# Substitutions in a nanobody against a putative pre-16S rRNA nuclease

The starting design was a nanobody (VHH) that found no reliable modelled position on its target, a putative bacterial pre-16S rRNA nuclease. All structures and outcomes here were computed, and none was measured at the bench.

Target sequence: MEEKRILAIDYGSKRIGIAITDPLNMFAYPLTTLSNDSRFFENLKKIIDDYHVIKIIVGTPLKESGESSITSLAVEKFVEELKKKINLPIELIDERYSSEIAKQRIIESVKSKKRRRDKSLIDKNAAAVILEDYMKSL

Starting design: DVQLVESGGGLVQPGGSLRLSCVASGFTFSLVDMGWVRQAPGKGLEWVSEINSEGDADYADSVKGRFAISRDNAKNTLYLQMNRLKPEDTAVYYCARGESLGPGIFYAGQGTQVTVSS

Backbone model:
């Protein structure tokens, strides 16, 4: 059976959170957090191949006023580079609160205070929130 | 093709120890979270432990302090050290790739039987 997955990205300046659907595209799972460095696109391509990804969702943080922020501009540049390097459909989704939702999930499910403050855990769970939001809009 | 091959199970008395191993192939092991789930006879799957790509671990309350998960990325191998085993730890233990640690369809190996009995 071919696995045709949807992948979501929570962009950050240092770390990029990755979430992925199950093989039947019913649930979103926090997969991993990658360093935002020169190897990022190489590692992303490995994940795309390993999981047979067919579509990428990227969260974009919009301000209430619609003004661009430093973070919003950084995401725009990231998406431009992603489109050059990855030959898959890429869709943007508004994700203003994904990190706060991810923090709450971690508090409810993880008892170690050190682990609850782990930025890598937060980032991949925020990517899962982004992917869940996308799946609800289908 | 993805393969996860578990080993190290067996029959052990209460209070004993076992070390499970899982050799992975068919994907880039070092980039993803890995973990262990178990299934006791007649029960559903239970999340046991997971370890992220950086080596940070988390555990179910029922095993915390007794089990230790680890990984060797150079060998594509995941480990579970199980100490102070109890009869309620009796289950088939499955190695699982990160996305298989939640609800839904698991991408897991054949499992290794752990039986804790006097």
């Amino acid at each position: 059976m071919e696995e045709k997955r949807i992948l979501a990205i929570d962009y950050g300046s240092k770390r990029i959170g990755i979430a992925i659907t199950d093989p039947l595209n019913m649930f979103a799972y926090p997969l991993t957090t990658l360093s935002n460095d020169s190897r990022f696109f190489e590692n992303l391509k490995k994940i795309i191949d390993d999981y047979h990804v067919i579509k990428i969702i990227v969260g974009t943080p919009l301000k209430e006023s619609g003004e661009s922020s430093i973070t919003s501009l950084a995401v725009e540049k990231f998406v431009e580079e992603l489109k050059k390097k990855i030959n898959l459909p890429i869709e943007l989704i508004d994700e203003r609160y994904s990190s706060e939702i991810a923090k709450q999930r971690i508090i409810e499910s993880v008892k170690s205070k050190k682990r609850r403050r782990d930025k890598s855990l937060i980032d991949k769970n925020a990517a899962a929130v982004i992917l869940e939001d996308y799946m609800k809009s289908l | 093709d993805v393969q996860l091959v578990e080993s190290g199970g067996g029959l052990v008395q209460p209070g004993g120890s076992l070390r499970l191993s899982c050799v992975a192939s068919g994907f880039t092991f070092s980039l993803v979270d890995m973990g262990w789930v178990r299934q006791a006879p007649g029960k559903g799957l239970e999340w046991v432990s997971e370890i992220n790509s950086e080596g940070d671990a988390d555990y179910a309350d029922s095993v915390k302090g007794r089990f230790a998960i680890s990984r060797d990325n150079a060998k594509n191998t995941l480990y579970l050290q199980m100490n102070r085993l109890k009869p309620e730890d009796t289950a088939v233990y499955y190695c699982a790739r990160g996305e298989s640690l939640g609800p839904g369809i698991f991408y897991a190996g054949q499992g290794t039987q752990v039986t804790v009995s006097s």

Residues are numbered sequentially along each chain, without an antibody numbering scheme. Each step was made on, and compared with, the best design so far, called the baseline.

## 1. Ser53 to Thr

Binder Ser53 lay in CDR2, the second of the nanobody's binding loops. With the starting design unplaced, it had no assignable contacts. Once it became Thr, the binder was predicted to grip the target more tightly, and this variant became the baseline.

The binder now had a defined position, with Thr53 grazing target Thr32 and Thr33 on a strand. The added methyl group may have steadied the loop, though such light contact did not fully explain the gain.

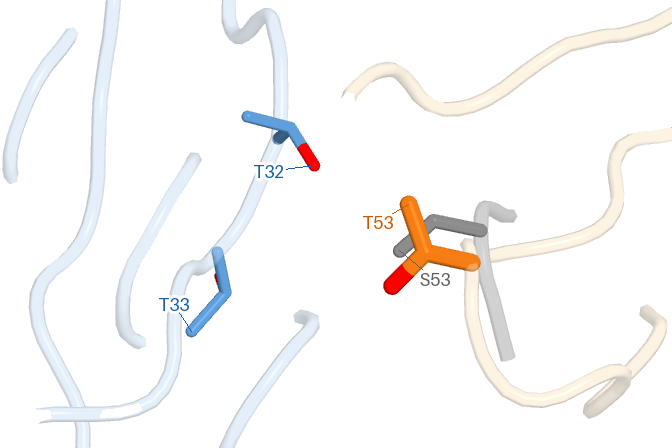
Binder Ser53 to Thr, with the old side chain in gray, the new one in orange, and target Thr32 and Thr33 in blue. Each close-up shows one of several predicted models, with close polar atoms joined by dashes; a bond that most other predictions lack is treated as absent in the text.

## 2. Leu31 to Ile and Phe106 to Ile

Binder Leu31, in CDR1, made a backbone hydrogen bond to target Thr32 and rested against target helix residues Asn43, Lys46 and Ile47. Binder Phe106, in CDR3, had no steady target contact. Set against the baseline, the variant with Ile at both positions showed inferior predicted binding and was dropped.

It could not be placed reliably. Ile branches closer to the backbone than Leu and may have fitted the helix poorly, but the two substitutions were not separated.

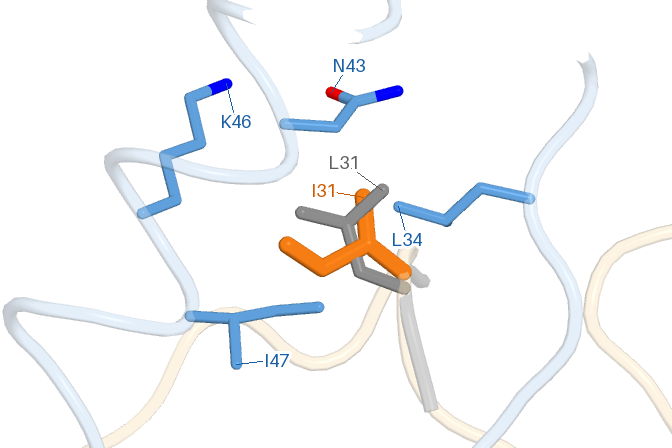
Binder Leu31 to Ile, with target Leu34, Asn43, Lys46 and Ile47.

## 3. Val32 to Ile

In CDR1, binder Val32 lay against target Leu31 and Tyr51. Replacing it with Ile appeared to leave predicted affinity higher, and the substitution was carried forward.

Ile32 kept those contacts and also reached target Ile47. Its extra carbon probably filled more of the hydrophobic space between the target's strand and helix.

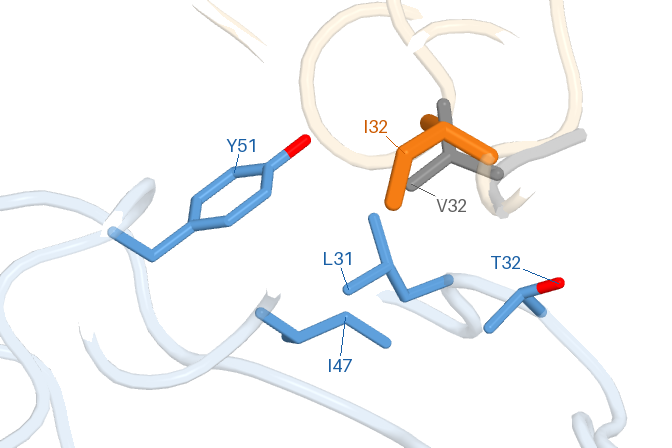
Binder Val32 to Ile, with target Leu31, Thr32, Ile47 and Tyr51.

## 4. Ile105 to Leu

Binder Ile105, in CDR3, only brushed target Phe27 and Tyr29. When Leu was substituted, binding was expected to persist about unchanged, so the baseline kept Ile105.

Leu105 had no lasting target contact. Elsewhere, binder Ile32 lost its packing against target Ile47, as did binder Asp33 against target Thr32. Position 105 seemed peripheral, though it was unclear why the other losses cost so little.

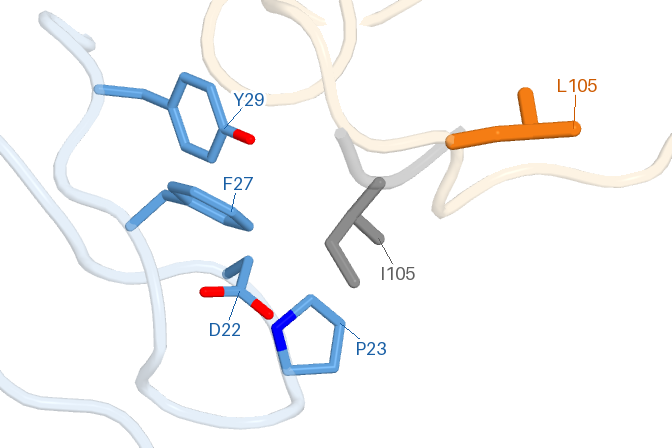
Binder Ile105 to Leu, with target Asp22, Pro23, Phe27 and Tyr29.

## 5. Ile32 to Val and Gly104 to Phe

Binder Ile32 sat against target Leu31, Ile47 and Tyr51, while Gly104 in CDR3 grazed target Tyr29. With Val and Phe in their respective places, predicted binding went down sharply, and neither was kept.

The variant had no dependable position on the target. It differed only by Phe104 from the design of step 1, which did have one, so the return to Val could not explain the whole loss. The ring may have crowded the interface, or the loop may have needed glycine's flexibility.

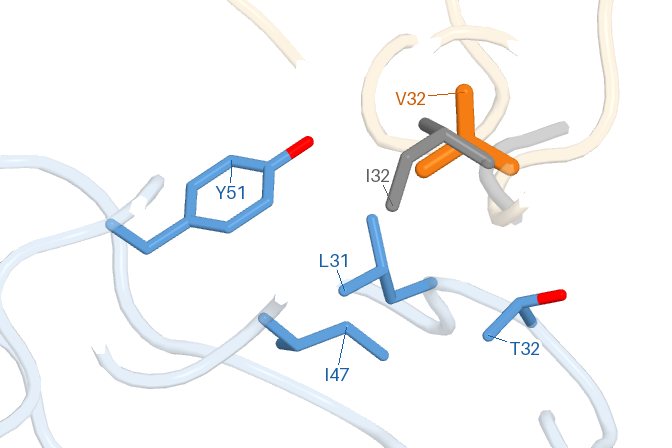
Binder Ile32 to Val, with target Leu31, Thr32, Ile47 and Tyr51.

## 6. Leu31 to Tyr

Binder Leu31 still joined the target's strand, through a backbone hydrogen bond to Thr32, to its helix at Asn43, Lys46 and Ile47. Once it became Tyr, the binder was predicted to grip far more loosely than the baseline, and Leu stayed.

No settled arrangement emerged. This substitution was made alone, so the loss belonged to position 31. A long, rigid phenol probably could not fit the space that Leu occupied against the helix.

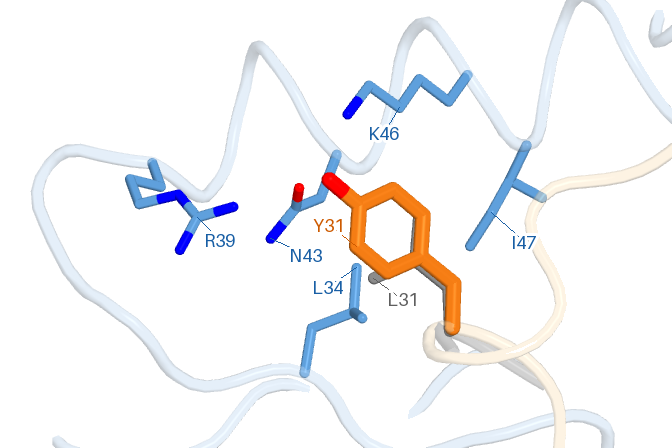
Binder Leu31 to Tyr, laid onto the earlier design's pose, with target Leu34, Arg39, Asn43, Lys46 and Ile47.

## 7. Thr28 to Tyr

Binder Thr28, in CDR1, made both backbone and side-chain hydrogen bonds to target Asp50. The Tyr variant was set against the baseline, and its computed binding was about the same. Thr28 was retained.

Tyr28 kept the backbone bond and traded the side-chain bond for packing against target Lys46 and Asp50. The exchange may have been roughly even, or the backbone bond may have mattered more than either side chain.

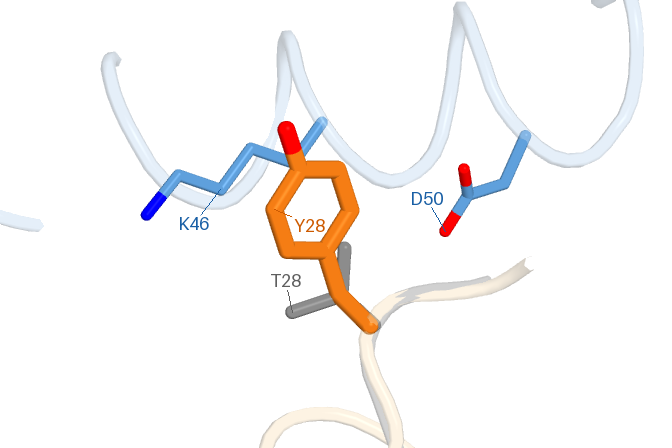
Binder Thr28 to Tyr, with target Lys46 and Asp50.

## 8. Ile32 to His and Ala57 to Gln

Binder Ile32 occupied the patch formed by target Leu31, Ile47 and Tyr51, and Ala57 in CDR2 made a backbone hydrogen bond to target Arg115. Introducing His32 and Gln57 together appeared to leave predicted affinity much lower, and the baseline stood.

The binder's placement became uncertain. A polar imidazole would plausibly suit that largely hydrophobic patch poorly, although the larger side chain at position 57 could also have contributed.

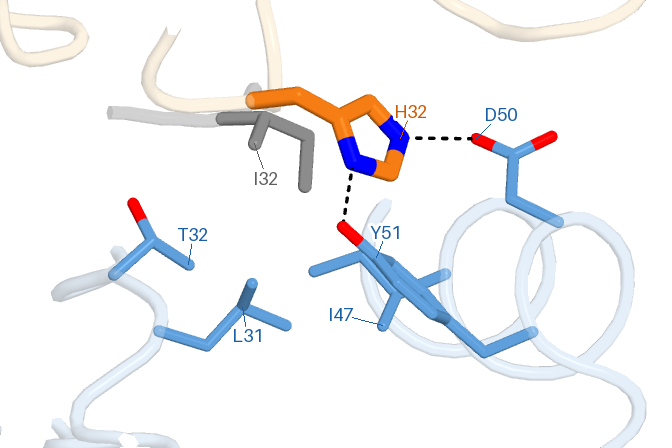
Binder Ile32 to His, with target Leu31, Thr32, Ile47, Asp50 and Tyr51.

## 9. Glu99 to Met

Binder Glu99, in CDR3, lay against target Tyr29 and Tyr51 and hydrogen-bonded to the latter. When Met was substituted, binding was expected to weaken greatly, and the variant was discarded.

Met99 made only glancing contact with target Pro30 and Lys124. Binder Ile32 also lost its packing against target Ile47, and binder Pro103 lost its backbone hydrogen bond to target Tyr29. Met has a similar reach to Glu but no carboxylate, which suggested that this polar group helped hold the wider interface in place.

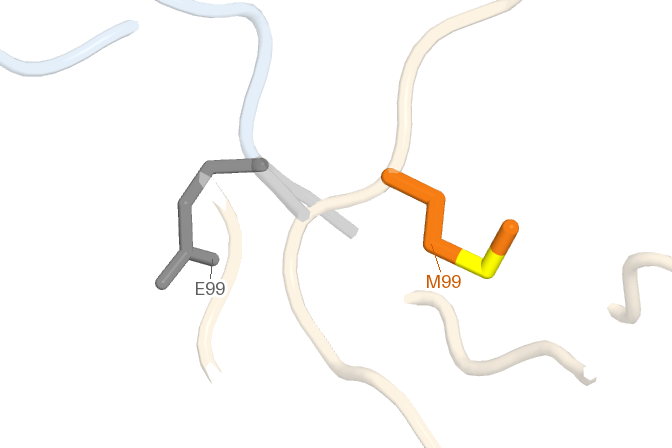
Binder Glu99 to Met, with the old binder laid onto the new pose and no target residue near enough to draw.

## 10. Gly98 to Tyr

Near the start of CDR3, binder Gly98 lightly touched target Pro30 and Leu31. With Tyr there, modelled binding fell steeply, so Gly98 remained.

The variant could not be positioned with any certainty. Having no side chain probably let Gly lie close to the target strand, where a ring had no room. A change in loop shape was also possible.

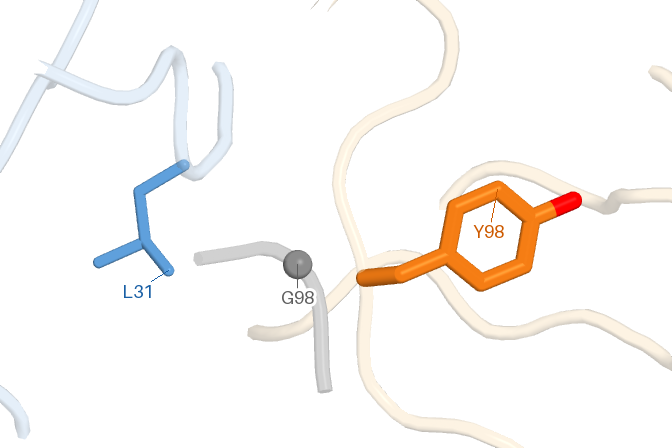
Binder Gly98 to Tyr, with target Leu31.

## 11. Gly102 to Tyr

Further along CDR3, binder Gly102 just reached target Tyr29. Once it became Tyr, the binder was predicted to hold the target more tightly, and the variant became the baseline.

Tyr102 lay against target Tyr29 and Pro30, and binder Ile105 also settled onto that tyrosine. Binder Glu99 lost its packing against target Tyr51, and binder Pro103 its backbone bond to target Tyr29. Aromatic rings pair well with tyrosine and proline, and the added contact apparently outweighed those losses.

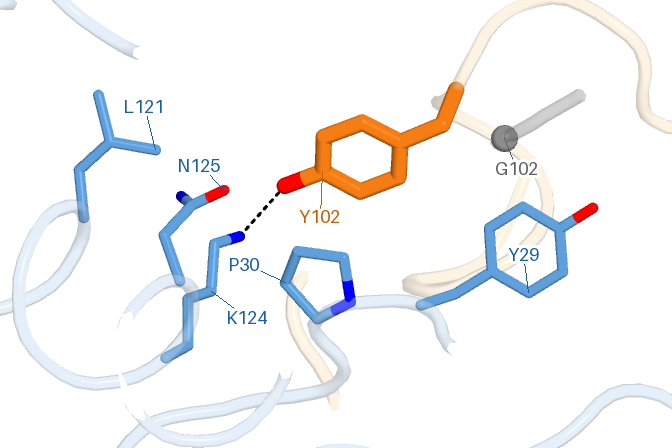
Binder Gly102 to Tyr, with target Tyr29, Pro30, Leu121, Lys124 and Asn125.

## 12. Leu31 to Asn and Tyr102 to Phe

Binder Leu31 held its backbone bond to target Thr32 and its contacts with target Asn43, Lys46 and Ile47. Binder Tyr102 covered target Tyr29 and Pro30. Compared with the baseline, the variant carrying Asn31 and Phe102 was far inferior in predicted binding and was set aside.

It had no reliable placement. Putting a polar amide against target Ile47 seemed the likelier cause, given the earlier sensitivity of binder position 31, but loss of the Tyr102 hydroxyl was not tested alone.

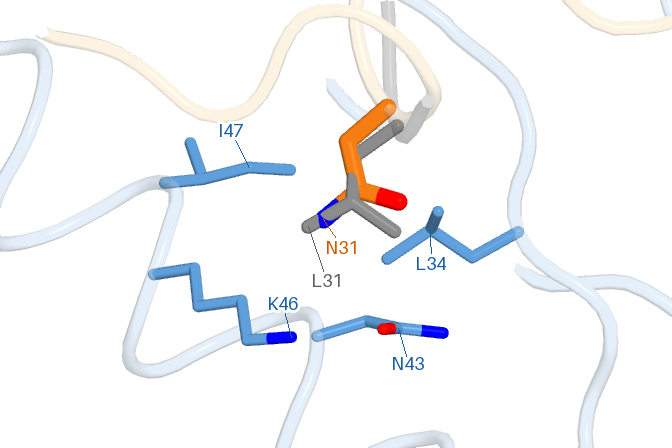
Binder Leu31 to Asn, with target Leu34, Asn43, Lys46 and Ile47.

## 13. Asp58 to Asn

Binder Asp58, at the edge of the CDR2 loop, lay against target Arg115 and formed a salt bridge with it. Changing it to Asn seemed to leave predicted affinity about where it was, and Asp58 was kept.

Neutral Asn58 lost the bridge and only skimmed target Arg115 and Asp118. The bridge may have been worth little overall, as is common where water competes for charged groups.

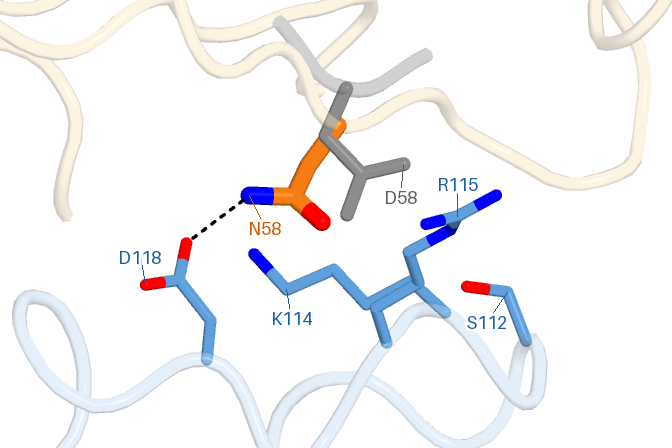
Binder Asp58 to Asn, with target Ser112, Lys114, Arg115 and Asp118.

## 14. Glu54 to Asn and Pro103 to Gly

Binder Glu54, in CDR2, grazed target Ser35, while Pro103 in CDR3 had no steady target contact by this point. When Asn54 and Gly103 were introduced, binding was expected to strengthen, and both entered the baseline.

Asn54 made no persistent contact, and Gly103 brushed target Tyr29. Binder Glu99 regained its packing against target Tyr51 and binder Phe106 came to rest on target Pro23, while binder Ile105 lost its packing against target Tyr29. Replacing rigid Pro with Gly may have let CDR3 resettle, but neither substitution could be credited alone.

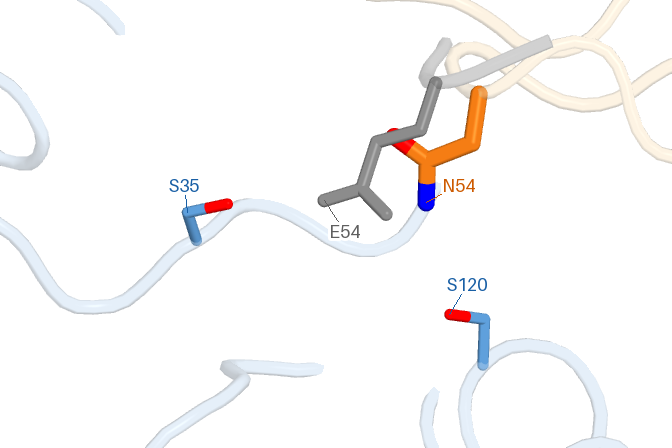
Binder Glu54 to Asn, with target Ser35 and Ser120.

## 15. Phe106 to Ala

Binder Phe106 now lay against Asp22 and Pro23 in a target loop. With Ala in its place, predicted binding stayed essentially flat, and the baseline kept Phe.

Ala106 had no steady contact with the target. The ring's contacts therefore seemed dispensable, and were unlikely to have been the main source of the gain in step 14.

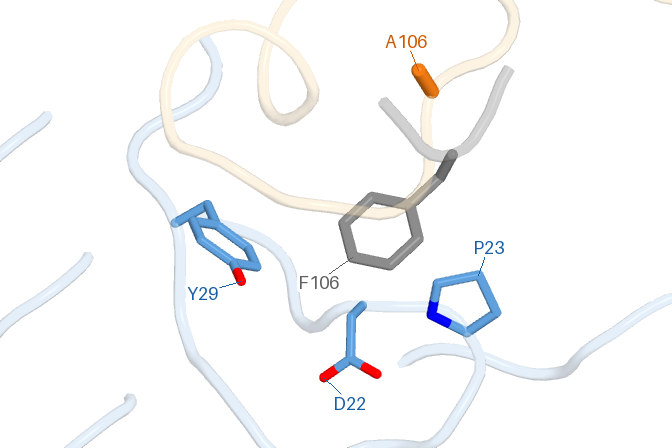
Binder Phe106 to Ala, with target Asp22, Pro23 and Tyr29.

## The final design

The best design came from step 14 and carried Ser53 to Thr, Val32 to Ile, Gly102 to Tyr, Glu54 to Asn and Pro103 to Gly. Its predicted binding was far better than that of the starting design, although the modelled interface was only moderately certain.

Final design: DVQLVESGGGLVQPGGSLRLSCVASGFTFSLIDMGWVRQAPGKGLEWVSEINTNGDADYADSVKGRFAISRDNAKNTLYLQMNRLKPEDTAVYYCARGESLYGGIFYAGQGTQVTVSS

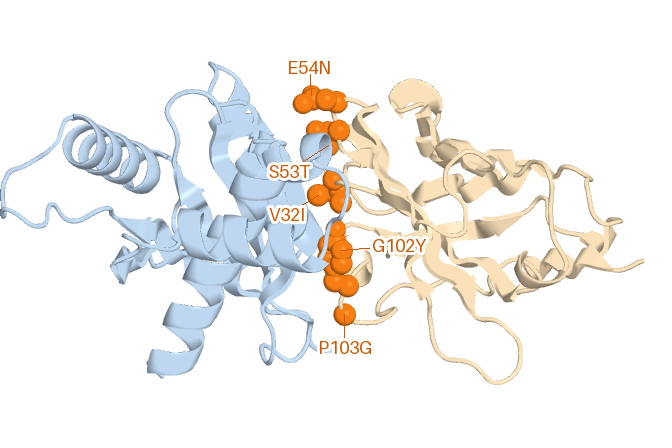
The whole final complex, with the target in pale blue, the binder in pale orange, and side chains that differ from the start as orange spheres.

## What this target wants from a binder

The predictions favored medium-sized aliphatic side chains in CDR1, where the target's strand met its helix. Binder Leu31 lay against target Leu34, Asn43, Lys46 and Ile47 and made a backbone bond to target Thr32. Binder Ile32 served better than Val against target Leu31, Ile47 and Tyr51.

In CDR3, they favored Gly at 98 and 104, an acid at 99 and an aromatic ring at 102. In the final model, binder Glu99 formed a salt bridge with target Arg5 and a hydrogen bond with target Tyr51, while binder Tyr102 rested on target Pro30. Binder Thr53, and Asn54 together with Gly103, were also preferred, perhaps for their effects on loop shape.

Binder acids also met target bases: Asp33 paired with Lys124, Glu50 with Arg115 and Lys124, Asp58 with Arg115, and Asp61 with Lys111. Only Asp58 was tested, and its charge appeared dispensable. Binder positions 28, 105 and 106 likewise tolerated the single substitutions tried.

The predictions most clearly argued against bulky rings at binder positions 31, 98 and 104, and against replacing Glu99 with a nonpolar side chain. Polar residues at 31 and 32, and Ile at 31, also looked unfavorable, though each was seen only alongside another substitution.